Nanobody variants against a staphylococcal head-tail adaptor

An arginine stands out at this site on the putative head-tail adaptor from Staphylococcus. It sits on a strand and places a positive charge beside a patch of hydrophobic side chains. The structures and binding outcomes described here were all computed, and none was measured.

Target sequence: MFLEEFPHTITVERKAVTVDHTAYPPKEVTKISSEMMKAFMDTPTTSQLADFKAIGVELSSMLFVPYGADIRRTDIIIYDDVKYKLNGDLEDQGRQHEIYRVPLIRA

Starting nanobody: QLQLVESGGGLVQAGGSMRLSCAASGSISYYDMGWHRQAPGKQRELVAAILLGHTKYDDSVKGRFTISRDNTKNTVYLQMNSLKVEDTAVYYCARRDYYGGRSKDYWGQGTQVTVSS

Computed backbone of the complex, before any changes:
């Protein structure tokens, strides 16, 4: 049931900039973390991509995740060795707290 | 269970205007919403939709029809201007629900629009 709805595994890559206070002078350090989660990566057909382009929506894929998934606007989504950026906000369908939807664009 | 109820249809002279309303029994926020129409003997066709917050129109209605929504009233509208006899059809409201990798469309009962010459 829910497994069929989210059959794909994505990697969520997140950058954080911290300051290394053991360095003199203190130095900014970028740390990258990643987390895998279940999702559905909906790859539009060529016809669907043309439709979205015609209305001014640029996307490479539509991402669906369970409600409450920890995905932030600046995260990088990795699926099938392709990196994506979010091209919109996470949308809670009908405010039902069941599923998020968000358009993605290749990074 | 979701109910979509169309209203505002009727008889109008060519060149006239009409506004259709679709009242939903639940939230329409962040749903893809649309208006379709079906003329006698024809397949149901998309007229206008709101997809990812953007509007899409069939070429035959661009510049004449405007889809809009009021999320606080759970209502979608179709403003139809410069009506033509060819616009005569039953107009249906639709909401697309997503369930992960699946979707299901819900339809209203339709409202008749008849454009006389």
């Amino acid at each position: 049931m829910f497994l069929e709805e989210f059959p794909h595994t994505i990697t969520v890559e997140r950058k954080a900039v911290t300051v290394d206070h053991t360095a003199y002078p203190p130095k900014e350090v970028t740390k990258i973390s990643s987390e895998m989660m279940k999702a559905f990566m909906d790859t539009p057909t060529t016809s669907q991509l043309a439709d979205f382009k015609a209305i001014g929506v640029e996307l490479s894929s539509m991402l669906f995740v369970p409600y409450g998934a920890d995905i932030r606007r600046t995260d990088i989504i990795i699926y099938d060795d392709v990196k994506y950026k979010l091209n919109g906000d996470l949308e809670d369908q009908g405010r039902q707290h069941e599923i998020y939807r968000v358009p993605l664009i290749r990074a | 269970q979701l109910q979509l109820v169309e209203s505002g249809g009727g008889l109008v002279q060519a060149g006239g205007s009409m506004r259709l309303s679709c009242a939903a029994s639940g939230s329409i926020s962040y749903y893809d919403m649309g208006w379709h129409r079906q003329a006698p003997g024809k397949q149901r066709e998309l007229v206008a939709a709101i997809l990812l917050g953007h509007t899409k129109y069939d070429d035959s209605v661009k510049g004449r029809f405007t889809i809009s929504r009021d999320n606080t009233k759970n209502t979608v509208y179709l403003q139809m201007n410069s009506l033509k006899v060819e616009d005569t059809a039953v107009y249906y409201c639709a909401r697309r629900d997503y369930y992960g990798g699946r979707s299901k469309d819900y339809w209203g009962q339709g409202t008749q629009v008849t454009v006389s010459s």

Numbering runs sequentially along each chain, with no antibody scheme. At the start, the binder's Asp32 formed a salt bridge with that arginine, target Arg101. The rest of CDR1 lay along the target loop from Glu91 to Arg95, CDR2 covered the helix bearing target Phe52 and Ile55, and CDR3 reached target Phe64 and Glu5. Each step was made on the best design so far and compared with it.

Step 1 combined Y31F in CDR1 with L52G in CDR2. The binder's Tyr31 had rested against target Gln93 and Gly94, and its Leu52 against target Phe52, Met62 and Arg101. Following these edits, the binder was predicted to bind more weakly, and they were dropped. No reliable pose emerged. Losing leucine's hydrophobic contact was a plausible cause, but the missing tyrosine hydroxyl may also have mattered.

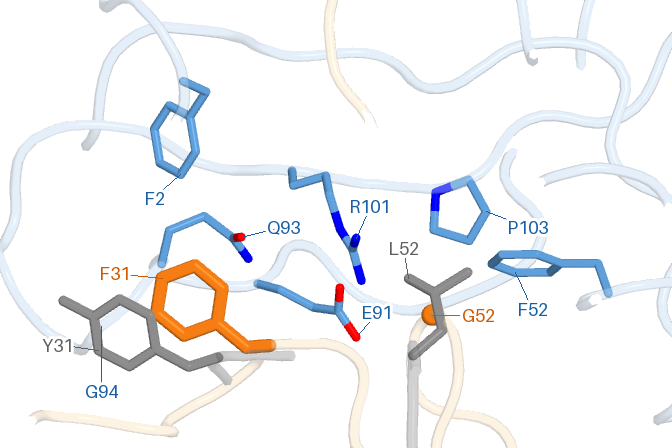
L52G and Y31F with target residues including Phe52, Gln93 and Arg101, showing old side chains in gray, new ones in orange and target residues in blue. These views use one predicted model apiece and draw its polar contacts as dashes; the text counts only contacts that most of the models share.

Step 2 paired S27G and D32G in CDR1. Ser27 had touched target Gly94, while Asp32 had supplied the salt bridge to target Arg101. In this variant, the binder's modelled hold was far weaker, and neither edit was kept. The binder could not be placed with confidence. The lost charge pair was the obvious suspect, although two new glycines could also have loosened the loop.

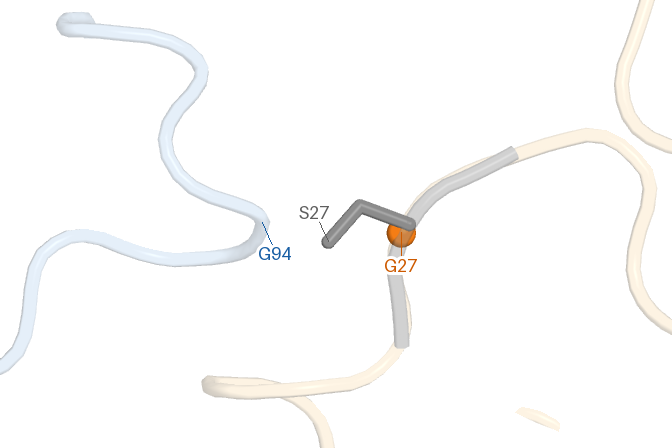
S27G beside target Gly94, with the variant laid onto the earlier design's pose.

Step 3 tried L52F alone, at the leucine that touched target Phe52, Met62 and Arg101. Predicted recognition of the target was poorer than in the best design so far, so leucine stayed. The new contacts were uncertain. Phenylalanine is also hydrophobic, which suggested that its larger, flat ring was the wrong shape for the space.

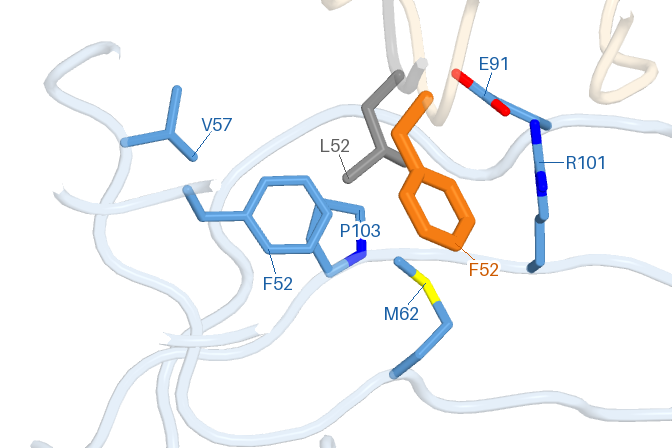
L52F among target Phe52, Val57, Met62, Arg101 and Pro103.

Step 4 made G101Y in CDR3, where the binder's glycine had shared a backbone hydrogen bond with target Glu5. Following G101Y, the binder was predicted to bind more strongly, and it became the best design so far. The tyrosine kept that bond and lay against target Glu5, Pro7 and Phe40, probably helping by covering surface that glycine could not reach. CDR1 also adjusted. Its Tyr30 left target Glu91 and gained hydrogen bonds to Gly94 and Arg95, while the binder's Ser27 lost its contact with Gly94 and Ser29 its backbone bond there.

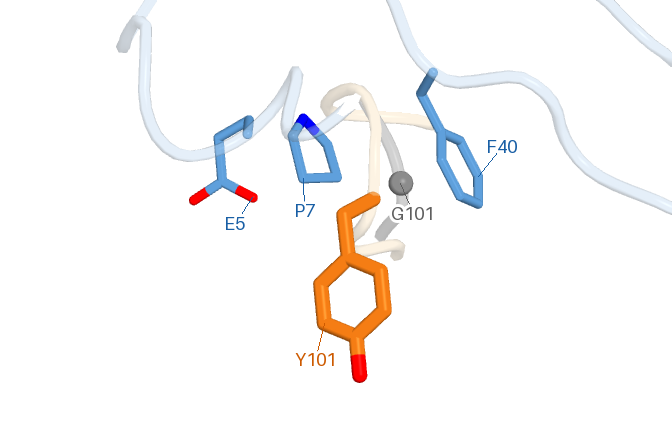
G101Y with target Glu5, Pro7 and Phe40.

Step 5 was S29G, at a CDR1 serine that by then only grazed target Gly94. In the S29G variant, the computed hold on the target was essentially unchanged, and serine was retained. Glycine made the same marginal contact, so the side chain appeared to contribute little in this pose.

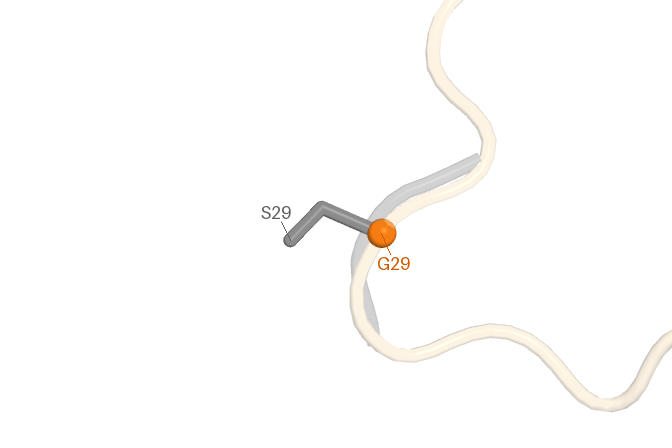
S29G, with no target residue close enough to be drawn.

Step 6 introduced D97L in CDR3, where the aspartate had only brushed target Gln93. Predicted recognition was far poorer than in the best design so far, and the edit was discarded. Leucine settled against Gln93, and the binder's Tyr31 and Tyr98 gained hydrogen bonds to target Gln96 and Asp42, respectively. However, Tyr31 came off Gln93, and the binder's Tyr101 lost its backbone bond to target Glu5. The aspartate may have supported the shape of CDR3, a role that needs little direct contact with the target.

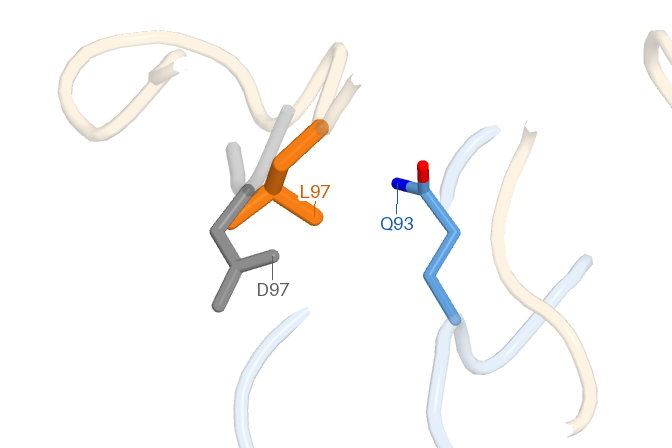
D97L next to target Gln93.

Step 7 combined K56L in CDR2 with R102K in CDR3. Lys56 had touched target Ile55 and formed a salt bridge with target Asp51, while Arg102 had paired with target Glu5. Following these edits, the binder was expected to bind more strongly, and both were carried forward with G101Y. Leu56 gave up the salt bridge but still touched Asp51 and Ile55, Lys102 preserved the Glu5 pairing, and the binder's Leu51 gained contact with target Phe52. Better hydrophobic packing along the helix could explain the gain, though neither edit was tested alone.

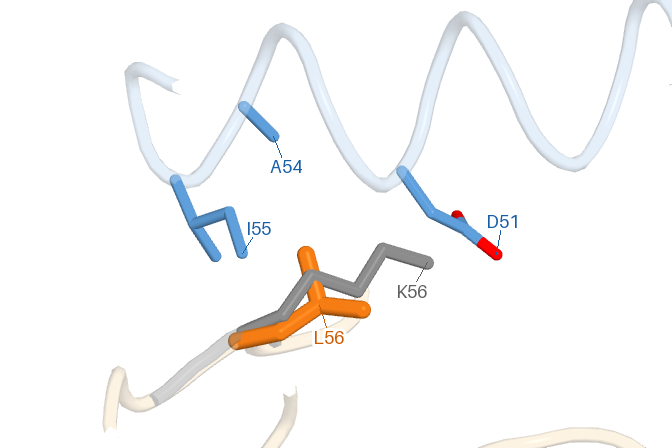
K56L with target Asp51, Ala54 and Ile55.

Step 8 made G100R in CDR3. The glycine had sat just within reach of target Glu5, Phe6, Phe40, Phe64 and Ile99. In the G100R variant, the modelled hold was far weaker, so glycine stayed. Arginine pressed against Glu5 and Phe6, but the binder's Tyr101 lost its backbone bond to Glu5 and Lys102 lost its salt bridge. The long side chain probably displaced its neighbours.

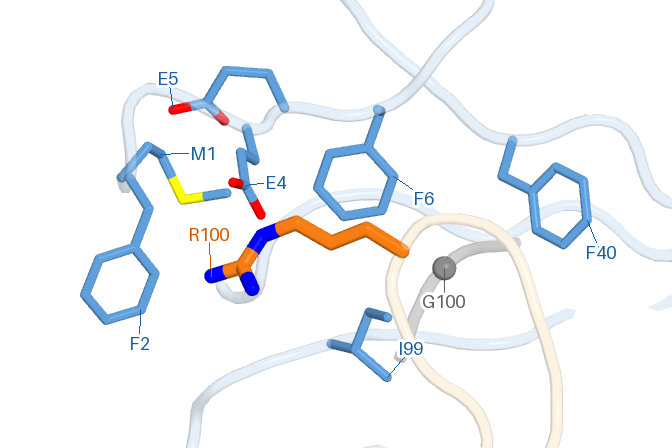
G100R with target residues including Glu5, Phe6, Phe40 and Ile99.

Step 9 was D32E, at the CDR1 partner of target Arg101. Computed recognition was far poorer than in the best design so far, and aspartate was kept. There was no dependable pose to inspect. Glutamate carries the same charge on a side chain one carbon longer, so the position seemed to need a particular reach as well as a negative charge.

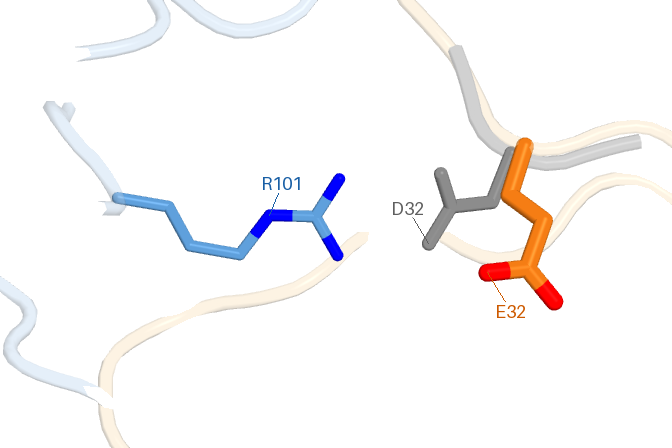
D32E and target Arg101, with the variant laid onto the earlier design's pose.

Step 10 tried Y31S, replacing the CDR1 ring that lay on target Gln93 and Gly94. Following Y31S, the binder was predicted to bind far more weakly, and the edit was dropped. Its placement was unresolved. A glycine in the target leaves backbone exposed for a flat ring to cover, and serine was presumably too small for that job.

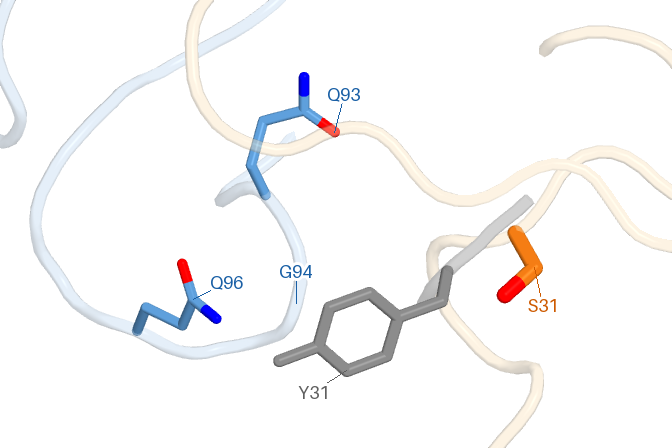
Y31S with target Gln93, Gly94 and Gln96.

Step 11 introduced L51N in CDR2, where leucine had touched target Phe52 and Ile55. In the L51N variant, the predicted hold was far weaker, and leucine remained. No trustworthy contacts could be read. Asparagine is close to leucine in size, but burying its polar amide against hydrophobic side chains would likely be costly.

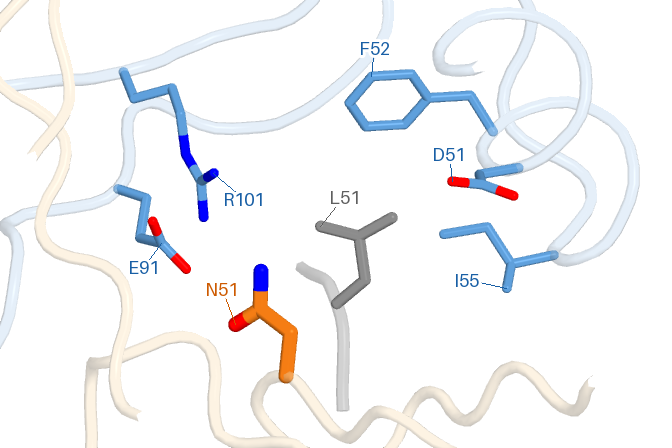
L51N near target Asp51, Phe52 and Ile55, with the variant laid onto the earlier design's pose.

Step 12 made G100F, at the CDR3 glycine that skimmed target Glu5, Phe6, Phe40, Phe64 and Ile99. Modelled recognition was poorer than in the best design so far, and the edit was set aside. The ring contacted Glu5 and Phe6, while the binder's Tyr101 lost both its packing against Glu5 and Phe40 and its backbone bond. Arginine had disrupted the same bond, which pointed to bulk as the shared problem.

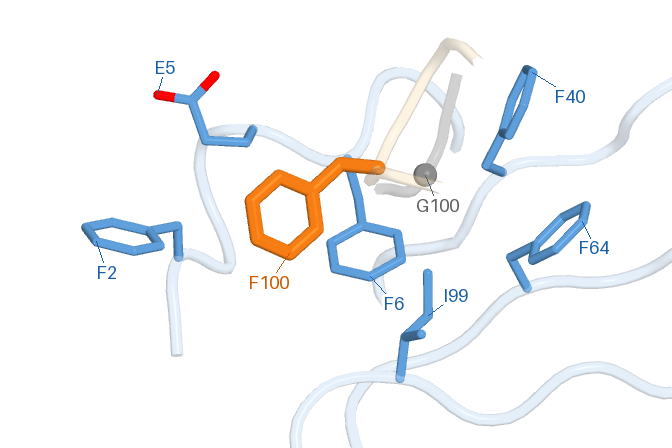
G100F among target Glu5, Phe6, Phe40, Phe64 and Ile99.

Step 13 was Y30D in CDR1. The tyrosine had touched target Gly94 and Arg95 and formed hydrogen bonds with both. Following Y30D, the binder was predicted to bind about as strongly as before, and tyrosine stayed. Aspartate kept the backbone bond to Gly94, no longer packed against it, and formed a salt bridge with Arg95. The new charge pair may have roughly offset the lost ring.

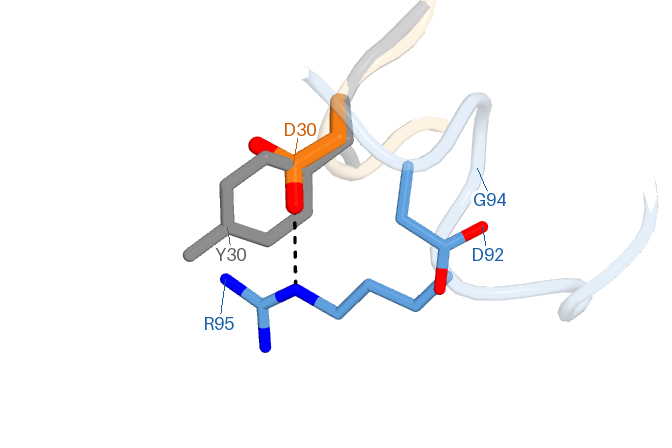
Y30D with target Asp92, Gly94 and Arg95.

Step 14 paired L52E in CDR2 with K102N in CDR3. Leu52 then lay against target Phe52, Val57 and Arg101, and Lys102 paired with target Glu5. In this variant, the computed hold was far weaker, and both edits were discarded. No convincing pose was found. Even with Arg101 nearby, glutamate may have been ill suited to the hydrophobic patch, but its effect could not be separated from the loss of lysine's charge.

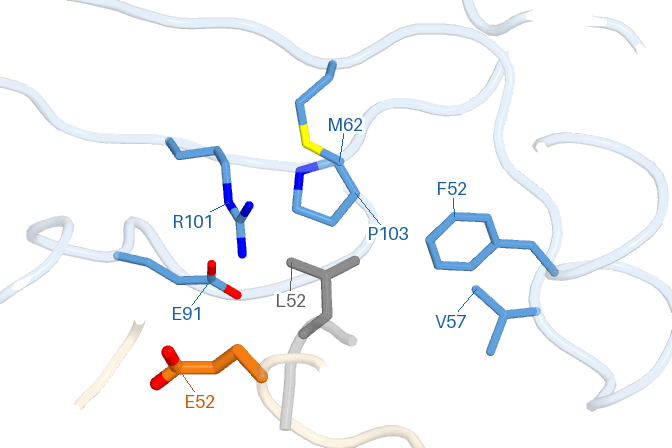
L52E among target Phe52, Val57, Met62 and Arg101.

Step 15 made Y98S in CDR3, where tyrosine had leaned on target Phe64 and made a backbone hydrogen bond to target Gln93. Predicted recognition improved over the best design so far, and the edit was carried forward. Serine touched target Phe2, and the pose shifted. The binder's Ser27 and Ser29 gained hydrogen bonds to the backbone of target Gly94, while its Tyr30 gave up its bonds to Gly94 and Arg95. Serine's own contact hardly explained the gain, but removing the ring may have let the binder seat better.

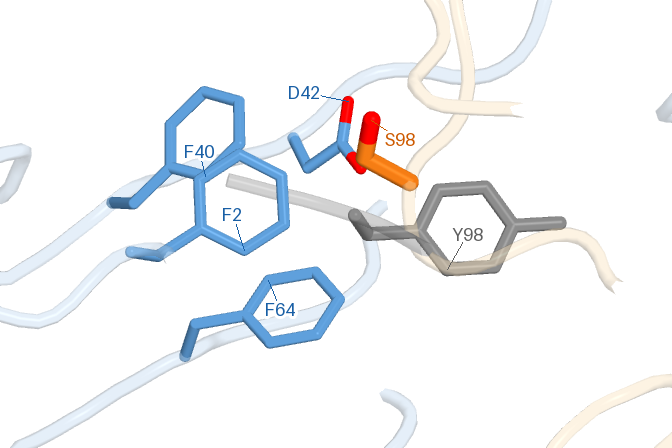
Y98S with target Phe2, Phe40, Asp42 and Phe64, with the old binder laid onto the new pose.

Step 16 combined L51W in CDR2 with S98T in CDR3. Leu51 had contacted target Phe52 and Ile55, and Ser98 target Phe2. Following these edits, the binder was expected to bind far more weakly, and neither was kept. The pose was too uncertain to interpret. Tryptophan could have crowded the helix, threonine's branch could have disturbed CDR3, or both.

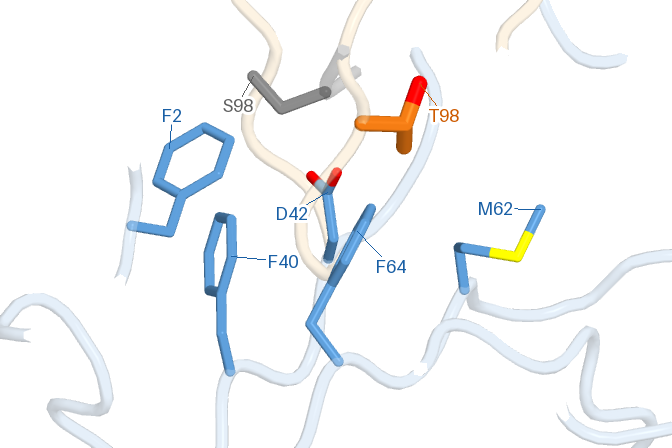
S98T near target Phe2, Phe40, Asp42 and Phe64, with the variant laid onto the earlier design's pose.

The best design overall came from step 15. It carried K56L, Y98S, G101Y and R102K, had a confidently modelled interface, and was predicted to bind far better than the start.

Final nanobody: QLQLVESGGGLVQAGGSMRLSCAASGSISYYDMGWHRQAPGKQRELVAAILLGHTLYDDSVKGRFTISRDNTKNTVYLQMNSLKVEDTAVYYCARRDSYGYKSKDYWGQGTQVTVSS

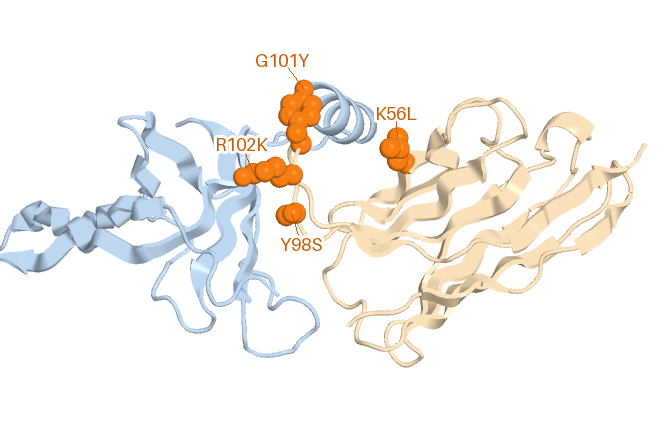
The whole final complex, with the target in pale blue, the binder in pale orange and side chains that differ from the start as orange spheres.

Against this target, the predictions favored a short acid at binder position 32 facing target Arg101, and an aromatic ring at position 31 over target Gln93 and Gly94. In CDR2 they favored medium-sized hydrophobic side chains, with leucines at 51, 52 and 56 joining His54 around target Phe52 and Ile55, although Leu56 was only tested alongside Lys102. Binder positions 29 and 30 tolerated glycine and aspartate, respectively, before the pose shifted.

In CDR3, the predictions favored aspartate at 97, a small serine at 98, glycine at 100 and tyrosine at 101, with a positive charge retained at 102. In the final pose, the binder's Tyr101 had moved onto target Thr45, and its Ser98 and Lys104 touched target Phe2. The binder's Tyr99, never edited, spread across target Pro44, Gln48, Phe52 and Met62 and formed hydrogen bonds with target Asp42 and Arg101. The changes to avoid, by these predictions, were bulk at binder position 100, a longer acid at 32, loss of the ring at 31, a polar side chain at 51, a ring at 52 and leucine at 97.